# Nanobody mutations against a Cyanobacteriota addiction module antitoxin

The target was an addiction module antitoxin from Cyanobacteriota.

Target sequence: MPNESPLVNIDLSPESKRNLRDLAKRYRNIRSDIEPVIEQIQVGDFIGDRISGLGEEYRIYKVRVKNSNIQKGKSGGYRLIYQVESPTSVLLLTIYSKSDQEDLTANDILDIINQV

Starting nanobody, numbered sequentially along the chain: DVQLVESGGGLVQAGGSLRLSCAASGFTVGTSKMIWGRQAPGKGREWVSFIAGSGGPTAYASSVKGRFTISRDNAKNTLYLQMNNLKPEDTALYYCAKIGGHFSNEPDSWGQGTQVTVSS

This is the structural model for those sequences.
């Protein structure tokens, strides 16, 4: 479309691209599992828990996403971390499976931001 | 093959209503991100409305919000646009389109369009 979109633009950080690619090799349903979250963000509904401890200039959210390829409940699901850059622009900072690692700290997230 | 066929356009007086249909084949409307766009004479294409593949979220251009409603009938594999309180500024070729990428806002398939003409 050569005209303005009513949707929020979503860009992916290099880490998000790598992690999605790697997770997709192990969890075939990852794209369908995260799609409802992506669509909510695209229409401007910035869902999830805002992450504190990062300073007021960073609007960063964490969303828990069910992993339909495993049966570990919420503890085995995905975590999607994204930054709201403006009312129409979002950057997906990272995505990971709770099965692979512990939740990220505020410092972990700042490190990811500094690498973008 | 992906195919999109719009219908329901016509000539209508300002304040009137029309319902556009977009019959789809080669993919499932009910699980796809779909849009309506339009192109007025001598102008570029513009986004009108969006419906998510999950069936929940919708979005509208500010110029049509509150007047237009996007919907779909998954049993008929058909997308709709209900247009109410039409204005001369709404005169355009209206087309439906499919967004293919999970993170993209850009369509990858379009119909040929149906003409809507709103007289003052």
């Amino acid at each position: 479309m050569p005209n303005e979109s009513p949707l929020v633009n979503i860009d992916l950080s290099p880490e998000s691209k790598r992690n999605l690619r790697d997770l997709a090799k192990r969890y075939r349903n990852i794209r369908s599992d995260i799609e409802p979250v992506i669509e909510q963000i695209q229409v401007g509904d910035f869902i999830g828990d805002r992450i504190s401890g990062l300073g007021e200039e960073y609007r960063i959210y964490k969303v828990r996403v069910k992993n339909s390829n495993i049966q570990k409940g919420k503890s085995g699901g995905y975590r999607l971390i994204y930054q709201v850059e403006s009312p129409t622009s979002v950057l997906l900072l990272t995505i990971y499976s709770k099965s692979d690692q512990e939740d990220l700290t505020a410092n972990d997230i700042l490190d990811i931001i500094n690498q973008v | 093959d992906v195919q999109l066929v719009e219908s329901g356009g016509g000539l209508v007086q300002a304040g009137g209503s029309l319902r556009l249909s977009c019959a789809a084949s080669g993919f499932t409307v009910g699980t796809s991100k779909m849009i309506w766009g339009r192109q007025a004479p001598g102008k570029g294409r513009e986004w009108v409305s969006f419906i998510a593949g999950s069936g929940g979220p919708t979005a509208y251009a500010s110029s049509v919000k509150g007047r237009f409603t996007i919907s779909r009938d998954n049993a008929k594999n058909t997308l709709y646009l209900q247009m109410n309180n039409l204005k001369p500024e709404d005169t355009a070729l209206y087309y439906c389109a499919k967004i293919g990428g999970h993170f993209s806002n850009e369509p990858d398939s379009w119909g040929q369009g149906t003409q809507v003409t709103v007289s003052s």

All structures and binding outcomes described here were computed from models of the nanobody with its target, not measured.

## Round 1: F103I

The CDR3 mutation F103I lowered predicted affinity, so the starting nanobody remained the working design. F103 had nestled among the target's L12, L20, I34, I38 and L92. Isoleucine kept L12 and I38, adding I10 and a backbone hydrogen bond to Q42, but no longer reached the others. The binder's K33 also lost its salt bridge to target E35. The smaller side chain probably filled this hydrophobic pocket less well.

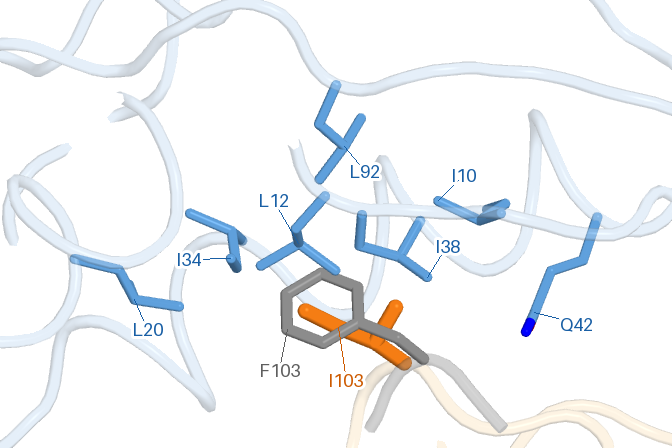
F103I, with the old side chain in gray, the new one in orange, and target residues including L12, L20, I34, I38 and L92 in blue. These views use one predicted model apiece and draw its polar contacts as dashes; the text counts only contacts that most of the models share.

## Round 2: E106D

With E106D in CDR3, predicted affinity held about level, and the mutation was not kept. The glutamate had only grazed the target's M1, and the shorter aspartate made no lasting contact. There was apparently little to lose.

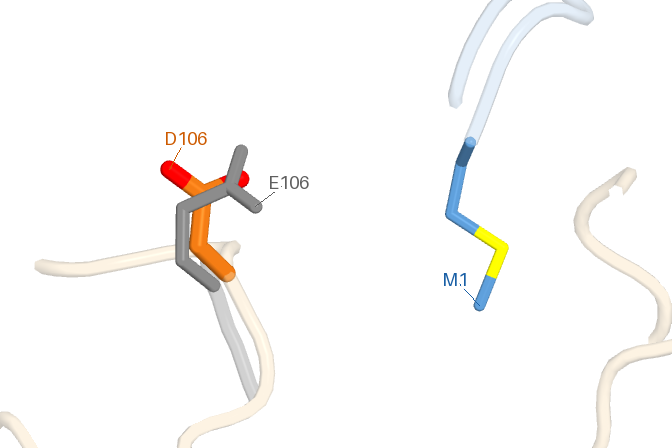
E106D near the target's M1.

## Round 3: A52V

Predicted affinity fell with A52V in CDR2, and alanine stayed. Both residues rested against the target's E39, but with valine the binder's P57 lost contact with target E39 and Q40, and its N105 lost a hydrogen bond to the backbone of target V8. The branched side chain may have been too bulky to sit so close to the helix.

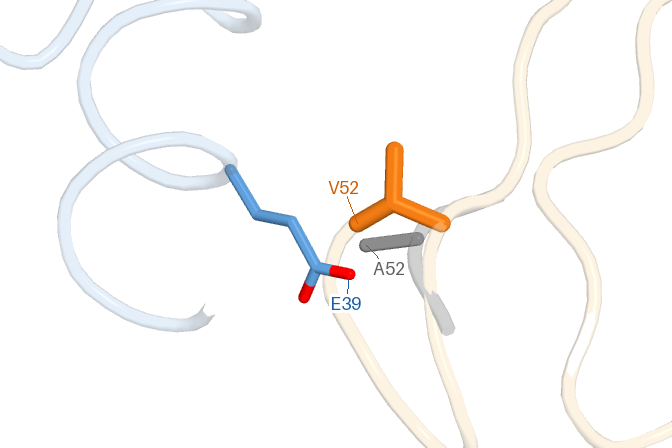
A52V beside the target's E39.

## Round 4: A52M+G53S

The CDR2 pair A52M+G53S reduced predicted affinity and was set aside. Methionine reached beyond the target's E39 to L7, Q42 and V43, while serine added hydrogen bonds to E35 and E39. Elsewhere, the binder's P57, F103 and N105 lost their links to target Q40, I34 and V8, respectively. The local gains seemed to cost the wider fit, though neither mutation could be blamed alone.

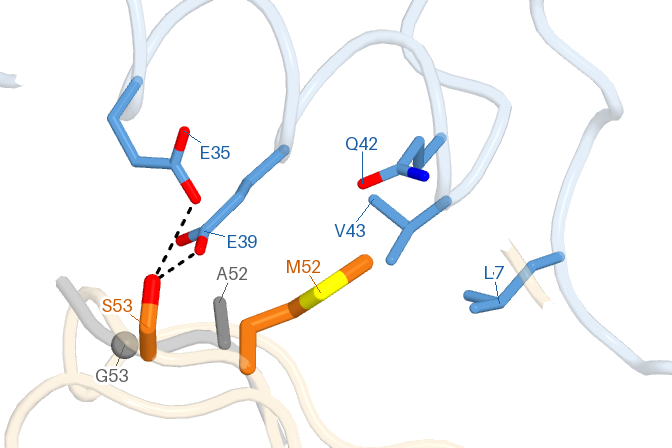
A52M+G53S with the target's L7, E35, E39, Q42 and V43.

## Round 5: S104A

S104A in CDR3 made little difference to predicted affinity, so serine was retained. Serine had brushed the target's Q42, and alanine formed a backbone hydrogen bond to it. The hydroxyl appeared dispensable.

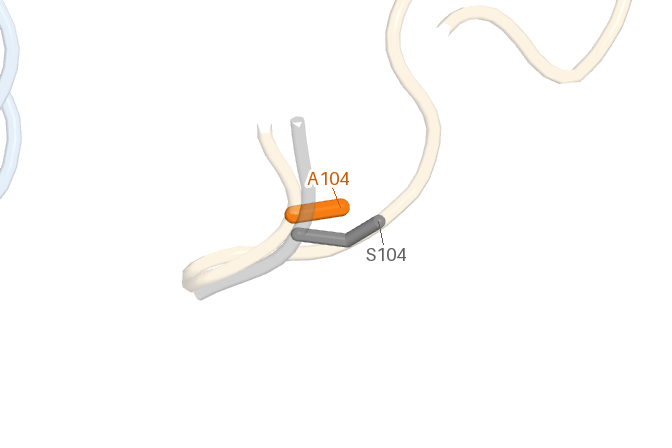
S104A, with no target residue near enough to be drawn.

## Round 6: I35Q+F50Y

Combining I35Q in CDR1 with F50Y in CDR2 brought predicted affinity down, and neither was kept. The binder's I35 had made no steady contact, and glutamine only skimmed target L7. Tyrosine lay against target L7 and V43 as phenylalanine had. The binder's F103 gained a backbone hydrogen bond to target Q42, while K33 came away from target E39. Added polarity beside a hydrophobic patch may have been unfavorable, but the contacts did not settle the cause.

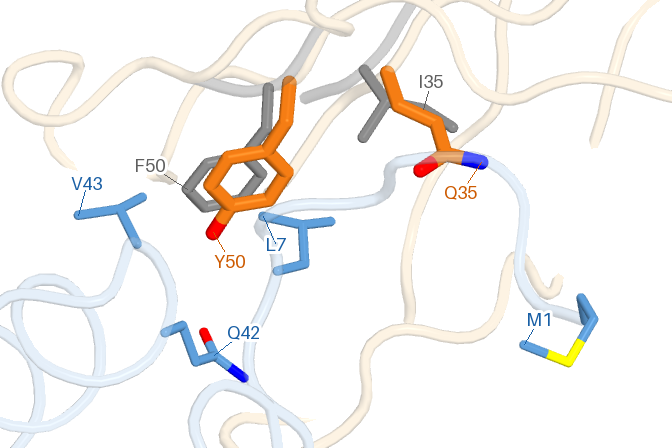
I35Q+F50Y with the target's M1, L7, Q42 and V43.

## Round 7: T58R

Predicted affinity was essentially unchanged by T58R in CDR2, which was not carried forward. Threonine and arginine each made only glancing contact with the target's V43, and the new charge found no partner. The binder's K33 lost contact with target E39 at no evident cost.

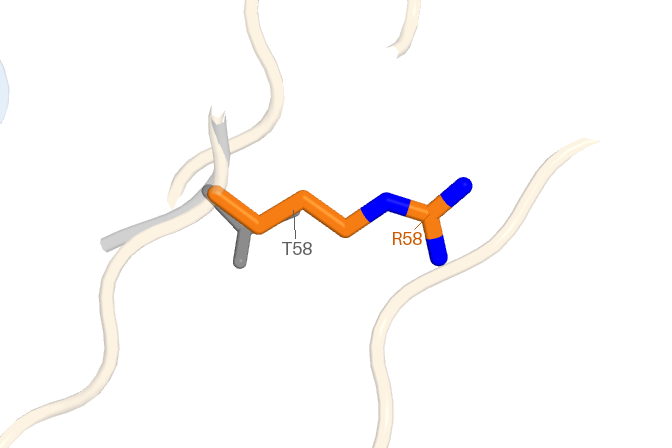
T58R, with no target residue within drawing range.

## Round 8: F50V

F50V in CDR2 caused predicted affinity to fall, and phenylalanine stayed. Its ring had spanned the target's L7 and V43, whereas valine touched P6 and L7. The binder's N105 gained a hydrogen bond to the backbone of target L7, but K33 lost its salt bridge to target E35, and P57 parted from target Q40. Valine was probably too short to bridge the target's N-terminal loop and its helix.

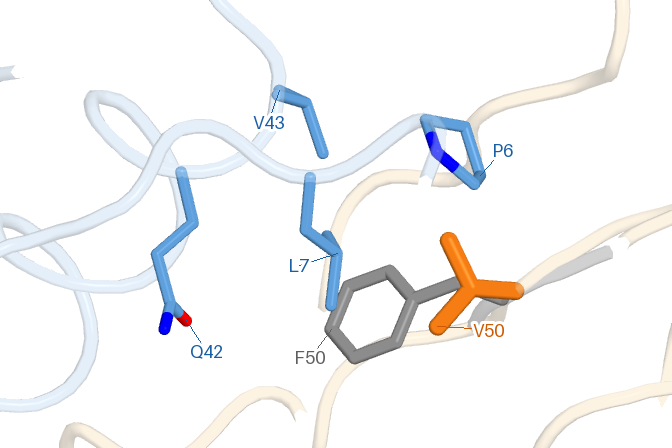
F50V with the target's P6, L7, Q42 and V43.

## Round 9: H102L

Predicted affinity rose with H102L in CDR3, and this variant became the working design. Histidine had leaned on the target's R31 and hydrogen-bonded to E35. Leucine gave up that bond and lay along R31, I34, E35 and I38. This helix face seemed to suit a nonpolar side chain able to cover both the isoleucines and the carbon stems of the charged residues. The gain came even though the binder's K33 lost its salt bridge to target E35 and F103 lost touch with target I34.

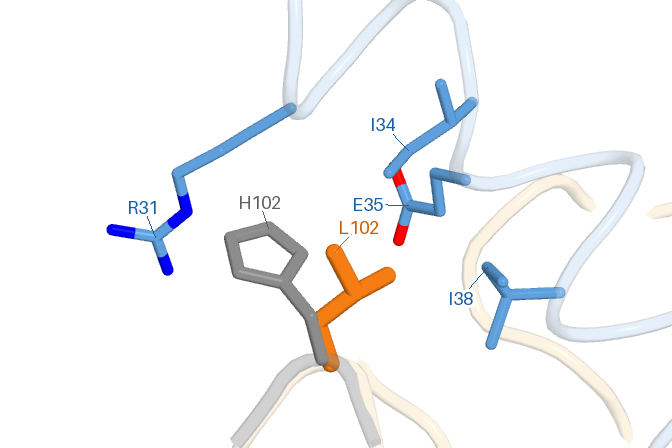
H102L against the target's R31, I34, E35 and I38.

## Round 10: G53K+F103W

G53K in CDR2 together with F103W in CDR3 sent predicted affinity sharply down, and both were dropped. Lysine kept glycine's backbone hydrogen bond to target E39 and added a salt bridge to E35. Tryptophan extended the pocket contacts to the target's I10, I34 and L92, but lacked the backbone hydrogen bond to Q42 that F103 made in the working design. The binder's K33 and S54 separated from target E39 and P36, respectively. Crowding at either site was plausible, though the contacts alone did not explain so large a fall.

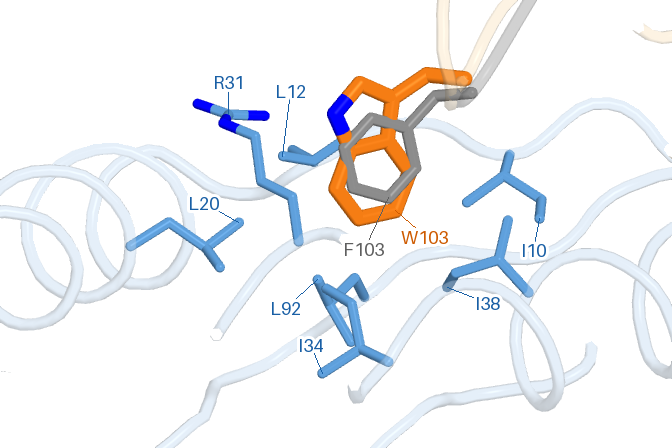
F103W among target residues including I10, L12, L20, I34, I38 and L92.

## Round 11: S54N

S54N in CDR2 left predicted affinity about where it was and was not adopted. Serine had touched the target's P36 and hydrogen-bonded to E39 through both side chain and backbone, while asparagine merely grazed E35. The binder's G53 also lost its bond to target E39, and its I35 picked up target M1. The lost bonds may have been worth little, as often happens where water competes for the same groups.

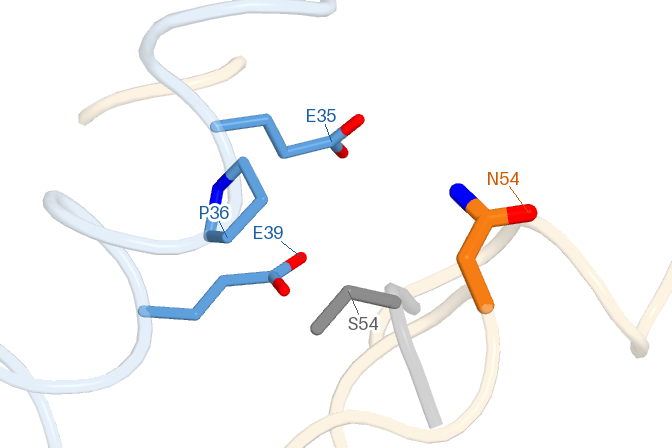
S54N near the target's E35, P36 and E39.

## Round 12: L102I

Predicted affinity barely moved with L102I in CDR3, so leucine remained. Isoleucine held the target's R31, I34 and E35 but missed I38, and the framework's R45 gained a backbone hydrogen bond to target N3. Either aliphatic shape appeared acceptable on this helix face.

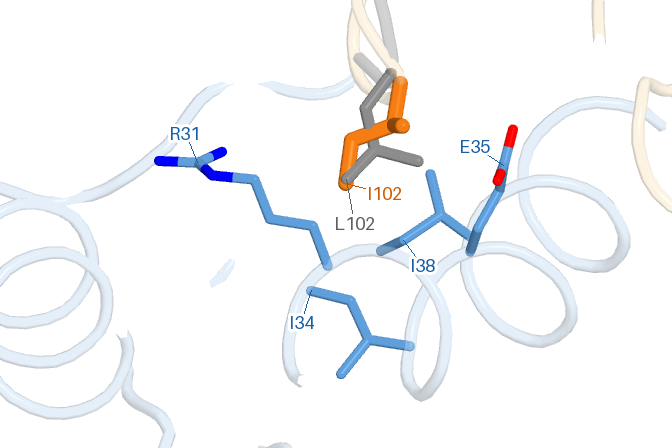
L102I against the target's R31, I34, E35 and I38.

## Round 13: A52V

A52V, now made in the design carrying L102, again lowered predicted affinity and was discarded. Valine kept alanine's contact with target E39, but the binder's K33 lost that residue, and N105 lost its hydrogen bonds to target V8 and Q42. As in round 3, the losses lay away from the mutated site, suggesting that bulk here disturbed how the nanobody sat.

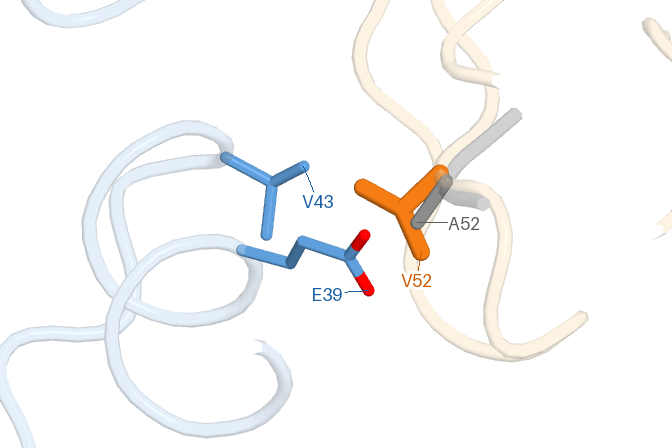
A52V with the target's E39 and V43.

## Round 14: N105I

The CDR3 mutation N105I raised predicted affinity and joined H102L in the working design. Asparagine had touched the target's L7 and hydrogen-bonded to Q42 and the backbone of V8. Isoleucine instead fitted against L7, V8, N9 and Q42. Covering this surface with a nonpolar side chain was probably worth more than the hydrogen bonds, which had to repay the cost of stripping water from an amide.

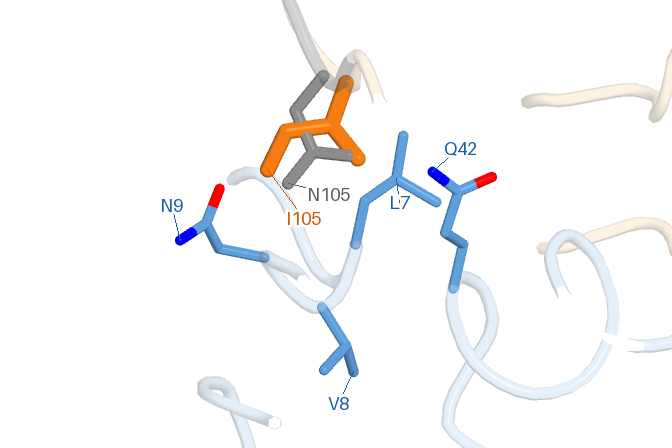
N105I with the target's L7, V8, N9 and Q42.

## Round 15: P57N+A59Y

Predicted affinity dropped with P57N+A59Y in CDR2, leaving the working design as it was. Proline had sat against the target's E39, Q40 and V43, whereas asparagine scarcely reached Q40. Tyrosine traded alanine's contact with target V43 for one with P6. Uncovering V43 or losing proline's rigidity could have mattered, but the two mutations were not tested separately.

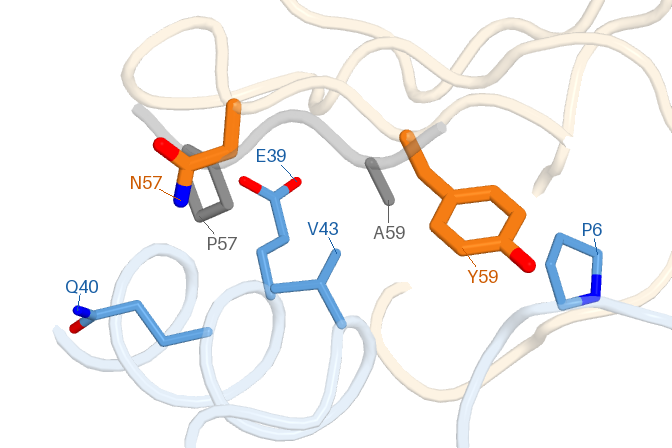
P57N+A59Y with the target's P6, E39, Q40 and V43.

## Round 16: A52G+G53S

With A52G+G53S in CDR2, predicted affinity rose, and both mutations entered the working design. G52 retained only a trace of alanine's contact with target E39. S53 kept the backbone bond to E39 and added side-chain hydrogen bonds to target E35 and E39, while the binder's S54 lost its bonds to E39. The same serine had made the same bonds in round 4, where predicted affinity fell with methionine next door. Glycine may have left room for serine to bond without strain, though neither mutation was tried alone.

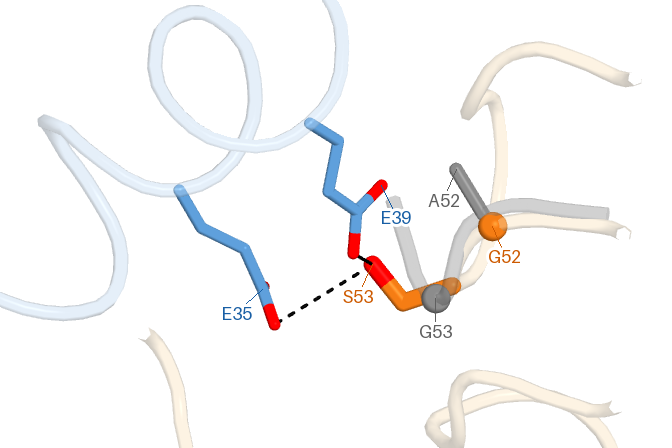
A52G+G53S beside the target's E35 and E39.

## Round 17: G52Y+L102I

A steep fall in predicted affinity followed G52Y+L102I, in CDR2 and CDR3, and the pair was rejected. Where glycine had hardly met target E39, tyrosine pressed on E39 and V43, which lost their respective contacts with the binder's K33 and A59. I102 again missed target I38. Since L102I alone had been neutral in an earlier background, the likelier cause was the large ring at position 52.

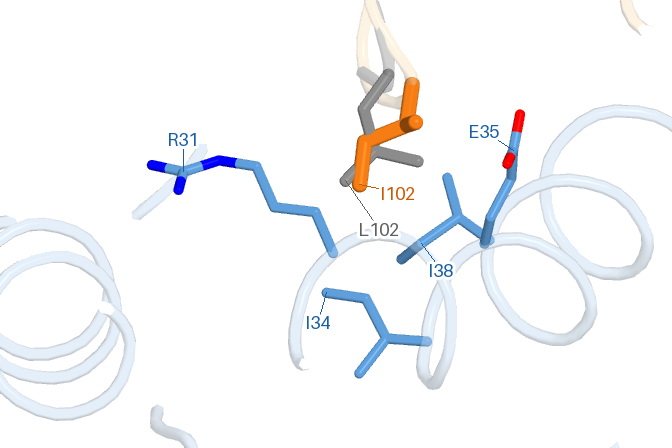
L102I with the target's R31, I34, E35 and I38.

## Round 18: F50M+S53R

The CDR2 pair F50M+S53R cut predicted affinity heavily and was not kept. Methionine held the target's L7 but lost V43. Arginine replaced serine's side-chain hydrogen bonds with a salt bridge to target E35, and the binder's L102 lost a backbone hydrogen bond to target Q42. Either mutation could have been responsible: the first echoed the loss of V43 in round 8, and the second echoed the long, basic residue at position 53 in round 10.

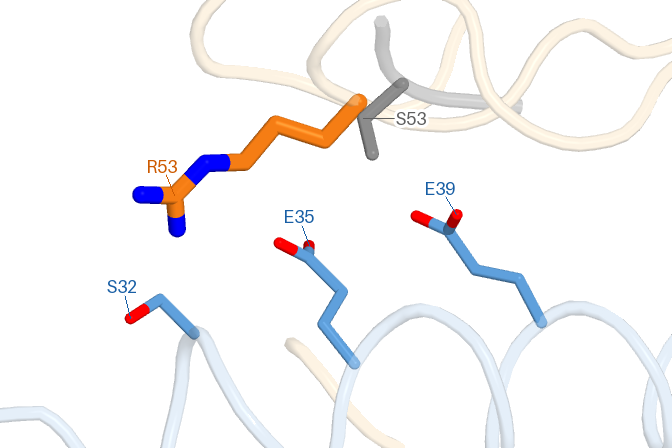
S53R near the target's S32, E35 and E39.

## Round 19: K33S+S104K

Predicted affinity declined when K33S in CDR1 was paired with S104K in CDR3, so the working design stood. K33 had lain across the target's E39 and hydrogen-bonded to Q42, whereas serine bonded only to E39. K104 simply preserved S104's backbone bond to target Q42. The binder's L102 and F103 lost their backbone bonds to Q42 and I105 lost target V8, although F103 gained target L92. K33 may have helped position Q42 for CDR3, but its role was not isolated.

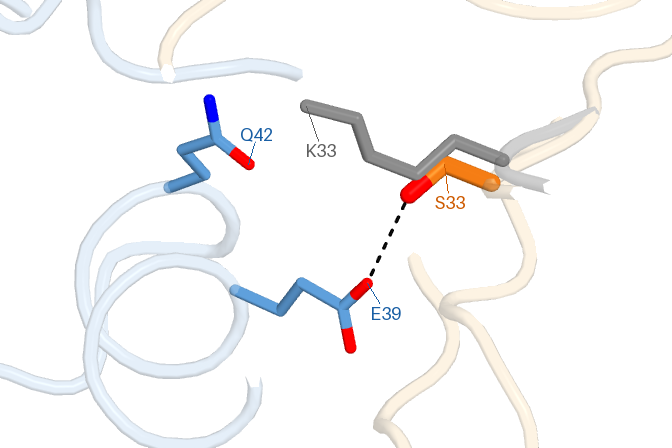
K33S with the target's E39 and Q42.

## The final design: A52G+G53S+H102L+N105I

The best design overall was the one reached in round 16, with predicted affinity far above that of the start and a confidently modelled interface.

Final sequence: DVQLVESGGGLVQAGGSLRLSCAASGFTVGTSKMIWGRQAPGKGREWVSFIGSSGGPTAYASSVKGRFTISRDNAKNTLYLQMNNLKPEDTALYYCAKIGGLFSIEPDSWGQGTQVTVSS

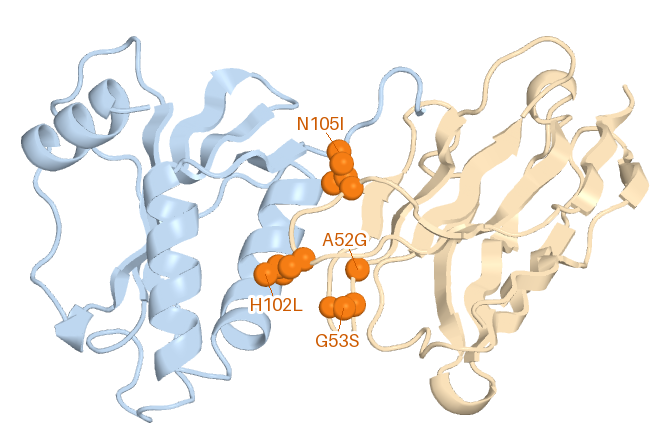
The whole final complex, with the target in pale blue, the binder in pale orange and the side chains that differ from the start as orange spheres.

## What the predictions favored

The predictions favored a hydrophobic CDR3. Phenylalanine at 103 occupied the pocket formed by the target's L12, L20 and I38, leucine or isoleucine at 102 covered the helix around R31 and I34, and isoleucine at 105 lay along L7 to N9. The target's Q42 was the polar hub, bonded by the binder's K33 and the backbone of residues 102 to 104.

In CDR2, the preferred arrangement was glycine at 52 paired with serine at 53, facing the target's E35 and E39. The binder's F50 bridged target L7 and V43, supported by P57 and A59 on V43 and by framework W47 on P6 and L7. Single mutations at binder positions 54, 58, 104 and 106 made little difference.

The models argued against anything larger than alanine at 52 and against replacing the rings at 50 or 103 with smaller aliphatic residues. Paired mutations gave less certain warnings against long basic residues at 53, tryptophan at 103, added polarity at 35 and 50, and the removal of K33 or P57. Extra contacts or a new salt bridge did not ensure higher predicted affinity, which seemed to depend more on nonpolar coverage by CDR3 and an uncrowded CDR2.